# Side-chain replacements in a nanobody against a nucleotidyltransferase domain

An isoleucine on one of the target's helices offers its branched, hydrophobic side chain to the aromatic rings of a nanobody. The target is a nucleotidyltransferase domain-containing protein from the Rhizobium/Agrobacterium group. None of these nanobodies has been made or assayed, so every structure and binding effect is a prediction.

Target sequence: MTLEERIADAISKAITVTGTMASMDVEILVIGSLAEGRFQEHSDLDFLVRHCPQHLIYAIEGKIEDIVHPFKFDVVYENEIPAHRLDRFTRHAIDARELAERDLPTLGR

Starting nanobody: QVQLVETGGGLVQPGGSLRLSCTASGFIFDWHPMTWYRQAPGKQRELVAVIGSNGRRTNYTDSVRGRFTISRDNTKNMVYLQMNSLKPEDTAVYYCNVYGNSSWGQGTQVTVSS

Folding the sequences together gives this model.
Amino acid sequence: MTLEERIADAISKAITVTGTMASMDVEILVIGSLAEGRFQEHSDLDFLVRHCPQHLIYAIEGKIEDIVHPFKFDVVYENEIPAHRLDRFTRHAIDARELAERDLPTLGR
Amino acid sequence: QVQLVETGGGLVQPGGSLRLSCTASGFIFDWHPMTWYRQAPGKQRELVAVIGSNGRRTNYTDSVRGRFTISRDNTKNMVYLQMNSLKPEDTAVYYCNVYGNSSWGQGTQVTVSS
């Protein structure tokens, strides 16, 4: 599997995560190397949860793991980020569908 | 589990047209870009066309640009490939897929010969 194929797989799985979470009233964005266009062969999938109903917190991480396997992943909850660090996590945050559309010509190769 | 069913292939003379259809299930169809690939005997599978999730952005390999048109109907979970001005070098098994997915349907055979 080439790096380009691995990036496409990562983006597709991120879209599935985003859609699955949206159906549960959970708003989630992509952050980290995938969002910033510097994804490598050993990169994790990193997500920012902007909204999550309290009763679903445990359920979402298990569901995300099932979708993104075998990628490793990390989840950051916006409401747990101290205000002075918030920009660091949100500056490059992007919806997975927008990420796919942004890179479509590259992906189509 | 992603499932993809390609139909619409056949035997056609050079200069002719065919319209391929792809029925897709097992994923959130209108959230994902979709692709068409083809594989000729003895050759590697190659990307033919890609379409964004809302259908507005498309791209094509150079050998089919201007002759083939990818489209989608998100209300029916279908992707299409309109193939015009067909040439013998377009002869291949054609496959649709979800962008990033590594499993394939059976494909549909397109044969262009006189």

Numbering runs sequentially along each chain rather than by an antibody scheme. Target residues are labelled as such, and all others belong to the binder.

That isoleucine is target I15, and W31 and H32 of CDR1 both rest on it. The site also takes in a second helical stretch around target A100 and E101, and the loop that follows. Each mutant is compared with the baseline, the best design up to that point.

## I28P and Y99F

Relative to the baseline, I28P with Y99F makes the predicted interaction far weaker. I28 in CDR1 normally lies against target G19, while Y99 in CDR3 touches target A8 and hydrogen-bonds through its backbone to target S12. Proline constrains a loop and phenylalanine lacks tyrosine's hydroxyl, but the mutant has no reliable docked structure to show which matters.

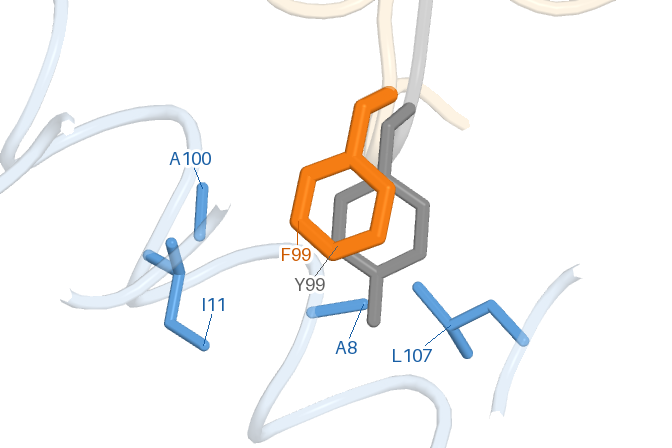
Y99F beside target A8, I11, A100 and L107, with the old side chain gray, the new one orange and target residues blue. In every panel, a dashed line is a polar contact in that particular model; some don't hold up in repeat predictions, and the text doesn't count them.

## P33L and G100L

Introducing P33L and G100L sharply decreases predicted affinity. P33 in CDR1 sits against target A100 and L104, and G100 in CDR3 just grazes target A8, D9 and S12. Leucine adds bulk at both places and might crowd either, although no dependable binding mode emerges.

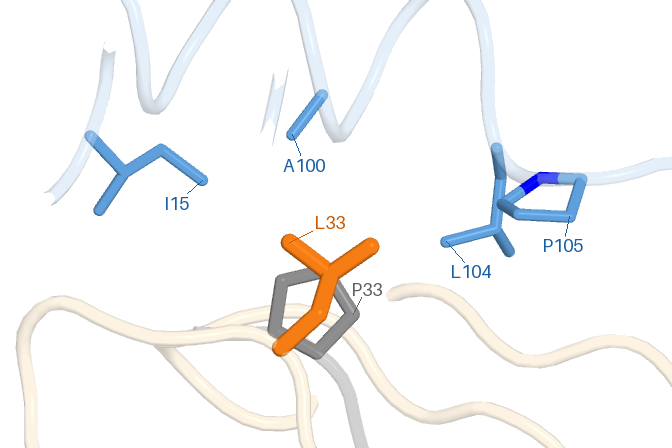
P33L with target I15, A100, L104 and P105.

## G100V

The expectation is that G100V greatly weakens binding. The binder again finds no convincing placement, this time with position 100 changed alone. Glycine lies close to the helix at target A8 and S12, so valine's branched side chain probably has too little room.

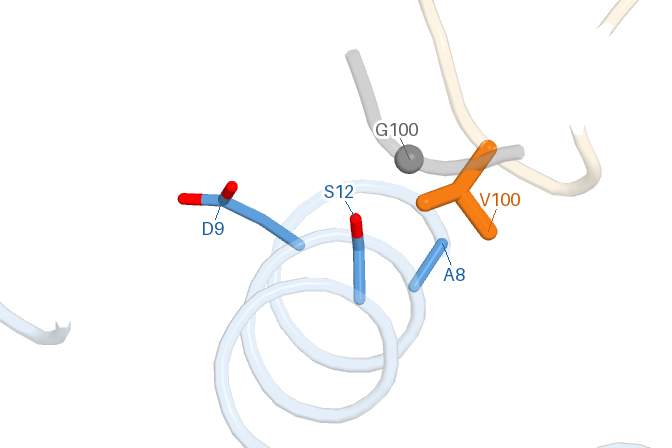
G100V with target A8, D9 and S12.

## H32Y

The binder with H32Y is predicted to underperform the baseline. Tyrosine keeps histidine's packing on target S12 and I15 and adds a hydrogen bond to target T16, but I28 loses touch with target G19. The longer ring system may shift CDR1, so a new hydrogen bond need not be a net gain.

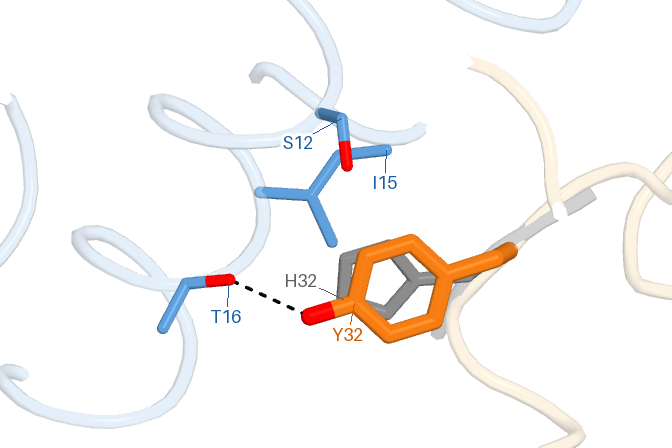
H32Y with target S12, I15 and T16.

## S102Y

Modelled engagement of the target intensifies with S102Y. Serine at this CDR3 position makes no lasting contact, whereas tyrosine reaches target M1 and E5 at the start of the chain. A large ring plausibly covers surface that serine leaves unused. S102Y joins the baseline.

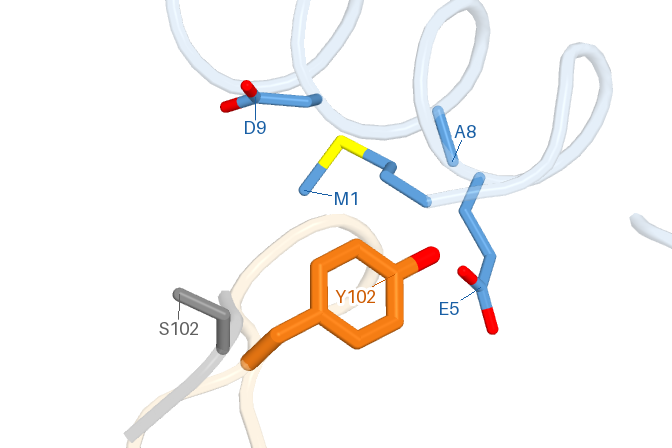
S102Y with target M1, E5, A8 and D9.

## G52F and G100D

In the G52F and G100D mutant, predicted recognition is far poorer than in the baseline, and no trustworthy complex forms in the model. G52 in CDR2 only brushes target E101 and L104, perhaps leaving no space for a ring. Aspartate at 100 would bring negative charge near target D9. Either could be responsible.

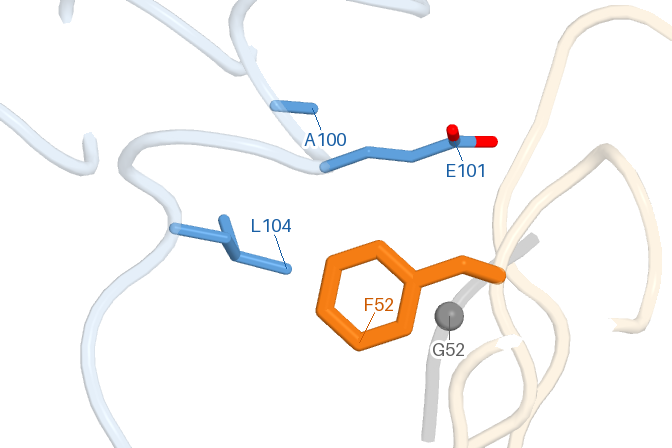
G52F with target A100, E101 and L104.

## W31Y and H32F

Relative to the baseline, W31Y with H32F makes the predicted interaction stronger. Y31 covers the same target residues as tryptophan: I15, T18, G19 and R97. F32 stays on target S12 and I15, giving up the hydrogen bond to target T16 that histidine makes in this baseline. A nonpolar ring may suit the isoleucine better, though neither replacement is tested alone.

Elsewhere, R57 gains a salt bridge to target E101, and V50 moves from target P105 to L104. Y99 gains packing on target A100 while losing hydrogen bonds to target S12 and D103. Both replacements are carried forward.

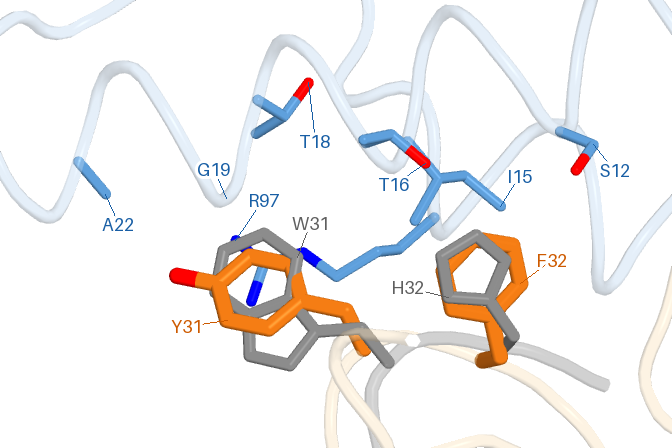
W31Y and H32F with target S12, I15, T16, T18, G19 and R97.

## G52P and G100A

Introducing G52P and G100A increases predicted affinity. Glancing contacts become real packing, P52 against target E101 and the binder's A100 against target A8. Y99 also settles onto target S12, although V50 leaves target L104 and S53 loses its backbone hydrogen bond to target E101.

Compact side chains seem to fill gaps that larger ones would overfill. The credit cannot be divided, and both enter the baseline.

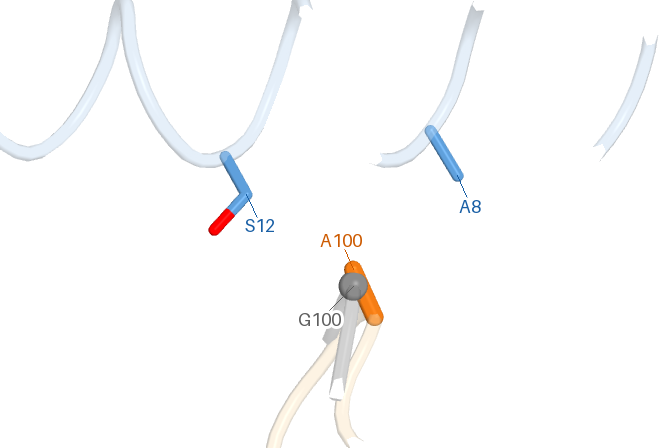
G100A with target A8 and S12.

## F32M and Y99M

F32M with Y99M is expected to weaken binding greatly. M32 still touches target S12 and I15. M99 keeps target I11 and S12 and reaches L107, but loses tyrosine's contacts with target A8, A100 and D103, including a hydrogen bond to that aspartate. P33 also leaves target A100, and the R57 salt bridge breaks. Flexible methionines may be poor substitutes for flat rings.

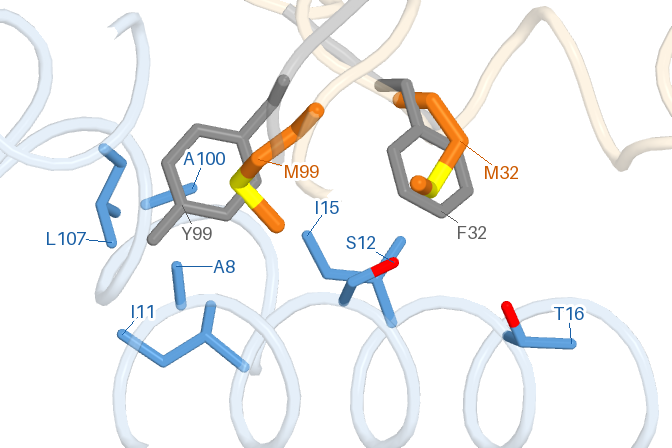
Y99M and F32M with target A8, I11, S12, I15, A100 and L107.

## P33K

The binder with P33K falls far short of the baseline in predicted binding. Lysine trades proline's packing on target A100 and L104 for a hydrogen bond to the backbone of target A100. The R57 salt bridge and Y99's packing on target D103 disappear too. This nonpolar patch appears to prefer a compact ring to a long, charged chain.

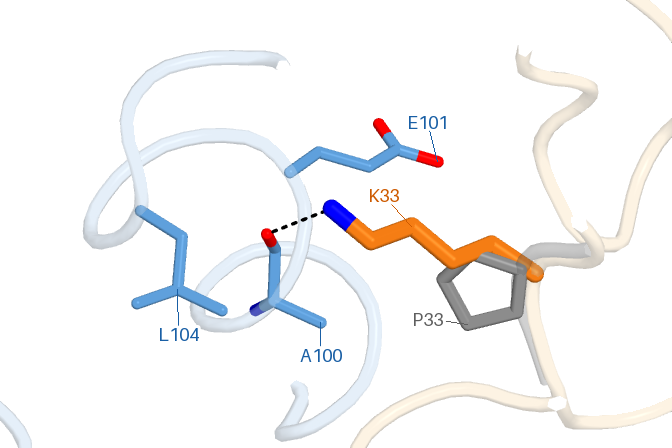
P33K with target A100, E101 and L104.

## F32Y and R56Y

Computed engagement wanes with F32Y and R56Y. Y32 retains the packing on target S12 and I15 and adds hydrogen bonds to target S12 and T16, yet Y31 comes away from target I15. In CDR2, R56 has no stable contact and Y56 merely skims target E101. The pattern resembles H32Y, though R56Y may contribute.

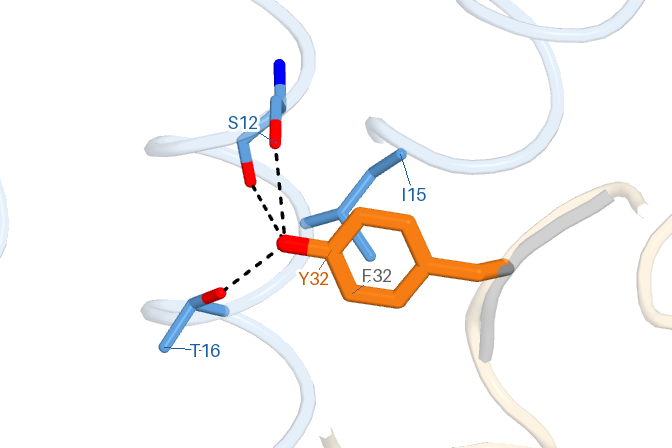
F32Y with target S12, I15 and T16.

## I28V

In the I28V mutant, predicted recognition is about equal to that of the baseline. The shorter valine keeps target G19 but no longer reaches target T16. V50 gains target L104, while Y31 loses target I15 and R57 its salt bridge. The contacts do not explain why these losses cost so little. The baseline keeps I28.

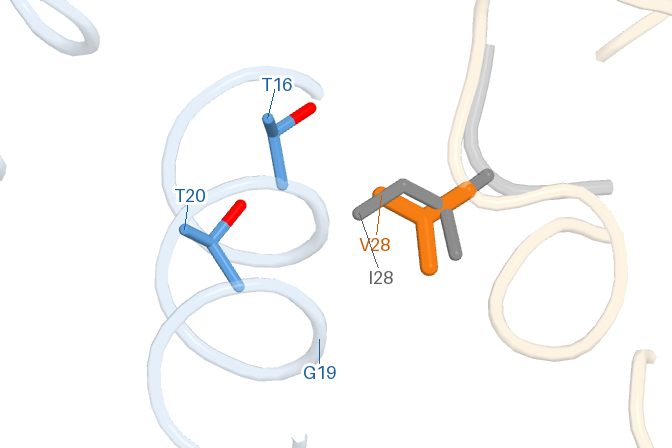
I28V with target T16, G19 and T20.

## F32L and Y99N

Relative to the baseline, F32L with Y99N makes the predicted interaction far weaker, leaving no well-defined complex. Leucine lacks the flat face that F32 presents to target I15. Asparagine is probably too short to span from target A8 and I11 to target D103, as Y99 does.

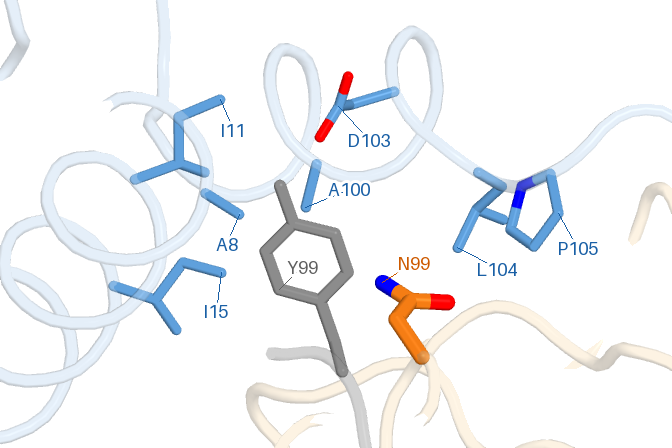
Y99N, laid onto the baseline's pose, with target A8, I11, A100 and D103.

## F32T

Introducing F32T greatly decreases predicted affinity. Threonine loses target S12 and hardly reaches target I15. Y31 also slips off target I15, and Y99 off target A100. This single replacement suggests that the ring at 32 both covers the helix and supports neighboring contacts.

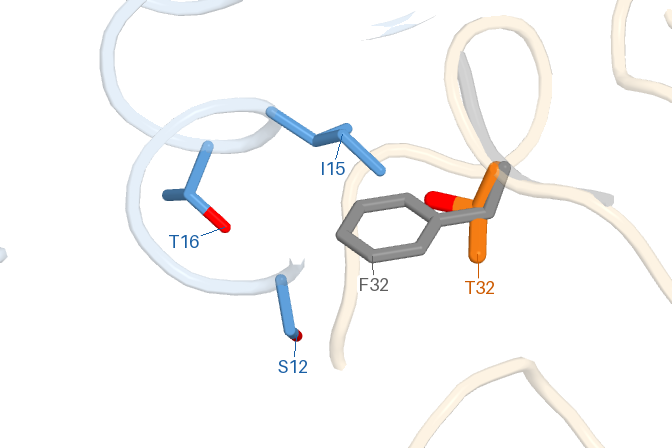
F32T with target S12, I15 and T16.

## Y31E and Y99K

The model suggests that Y31E with Y99K severely weakens binding, and it gives no credible docking. Glutamate might seem a partner for target R97, and lysine for target D103. However, these tyrosines also cover nonpolar surface, including target I15 and I11 respectively, where burying a charge is likely to be costly.

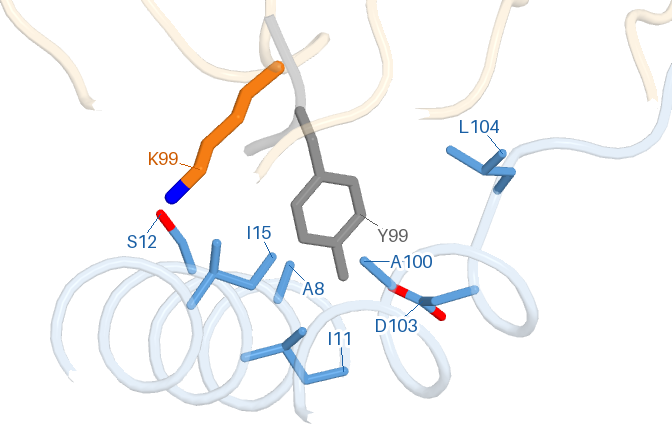
Y99K, laid onto the baseline's pose, with target A8, I11, S12, A100 and D103.

## V50L and Y99R

The binder with V50L and Y99R is predicted to trail the baseline by a wide margin, with no settled position on the target. V50 in CDR2 rests on target L107, where leucine adds length. Arginine may fit Y99's largely nonpolar surroundings poorly, but its effect cannot be separated from leucine's.

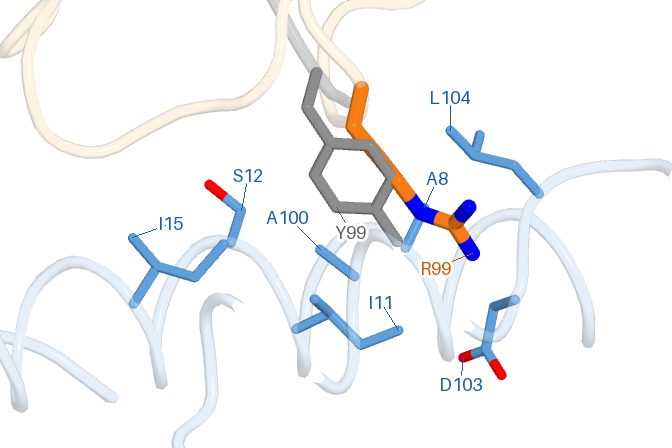
Y99R with target A8, I11, S12, A100 and D103.

## Y31R and N59H

Predicted engagement drops steeply with Y31R and N59H, and the placement becomes uncertain. Arginine would replace the ring on target I15 with a positive charge near target R97. Histidine changes the shape of the CDR2 side chain lying against target L107. Repulsion at 31 is plausible but unproven.

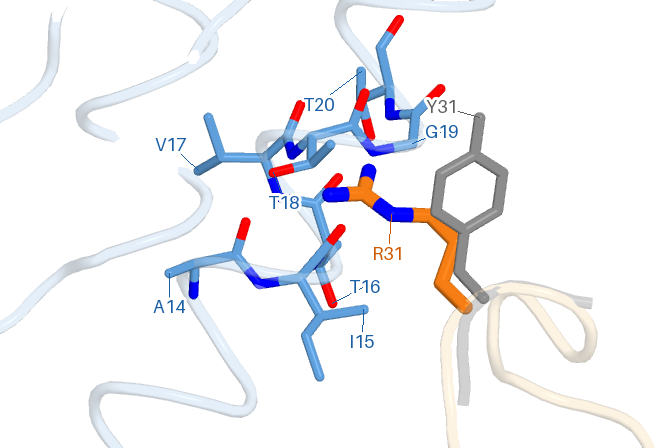
Y31R, laid onto the baseline's pose, with target I15, T18 and G19.

## Y31L

In the Y31L mutant, predicted recognition is far poorer than in the baseline. Leucine holds target I15 and G19 but misses target T18 and R97. I28 also loses target T16 and G19, and the R57 salt bridge opens. Hydrophobicity alone seems insufficient here without the breadth of an aromatic ring.

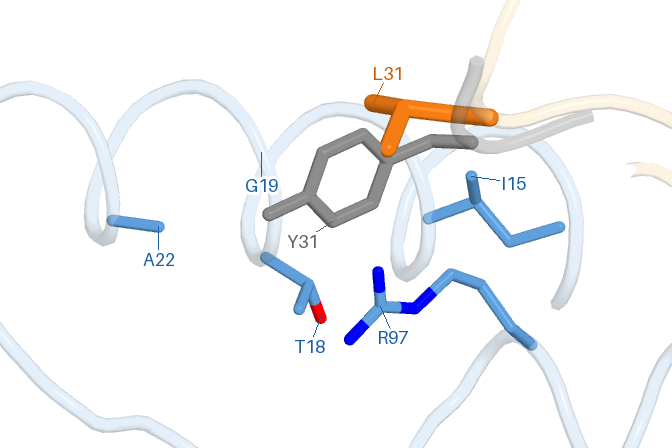
Y31L with target I15, T18, G19 and R97.

## F32Y and R57H

Relative to the baseline, F32Y with R57H makes the predicted interaction weaker. Y32 again adds hydrogen bonds to target S12 and T16 while keeping its packing. Histidine, shorter than arginine and mostly neutral, gives up the salt bridge and scarcely meets target E101. Either replacement could account for the decline.

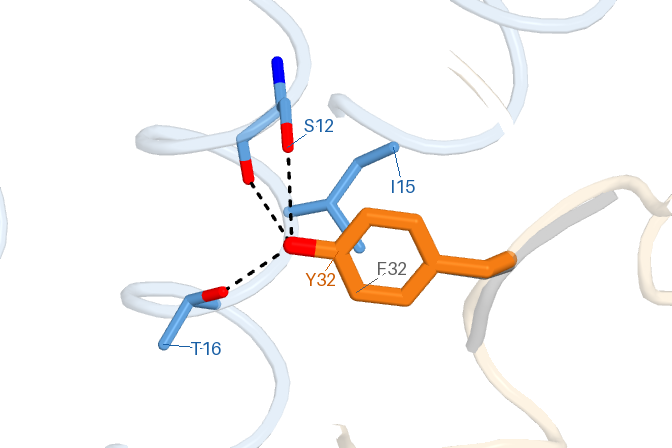
F32Y with target S12, I15 and T16.

## What this target wants

The best design carries W31Y, H32F, G52P, G100A and S102Y. It is predicted to bind far better than the starting nanobody, with a confidently modelled interface.

Final nanobody: QVQLVETGGGLVQPGGSLRLSCTASGFIFDYFPMTWYRQAPGKQRELVAVIPSNGRRTNYTDSVRGRFTISRDNTKNMVYLQMNSLKPEDTAVYYCNVYANYSWGQGTQVTVSS

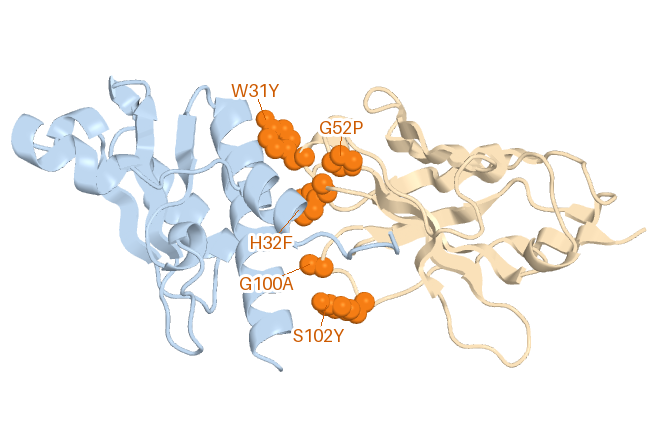
The final complex, with the target pale blue, the binder pale orange and side chains that differ from the start as orange spheres.

The predictions favor aromatic rings over target I15, with tyrosine at 31 and phenylalanine at 32. They also favor Y99, which bridges the two helical stretches and hydrogen-bonds to target D103. Every mutant lacking it fares far worse, although each carries a second replacement.

Close approaches suit compact side chains: P33 against target A100 and L104, P52 against target E101, and alanine at 100 against target A8. R57 supplies a charge partner for target E101, while V50, N59 and the framework residues L47 and D62 meet the target loop around L107. Position 28 accepts isoleucine or valine. Tyrosine at 102 helps when introduced, though its contacts are not evident in the final model.

The predictions argue against side chains larger than alanine at 100, lysine at 33, and nonaromatic residues at 31, 32 or 99. They also disfavor tyrosine at 32, despite the hydrogen bonds it offers.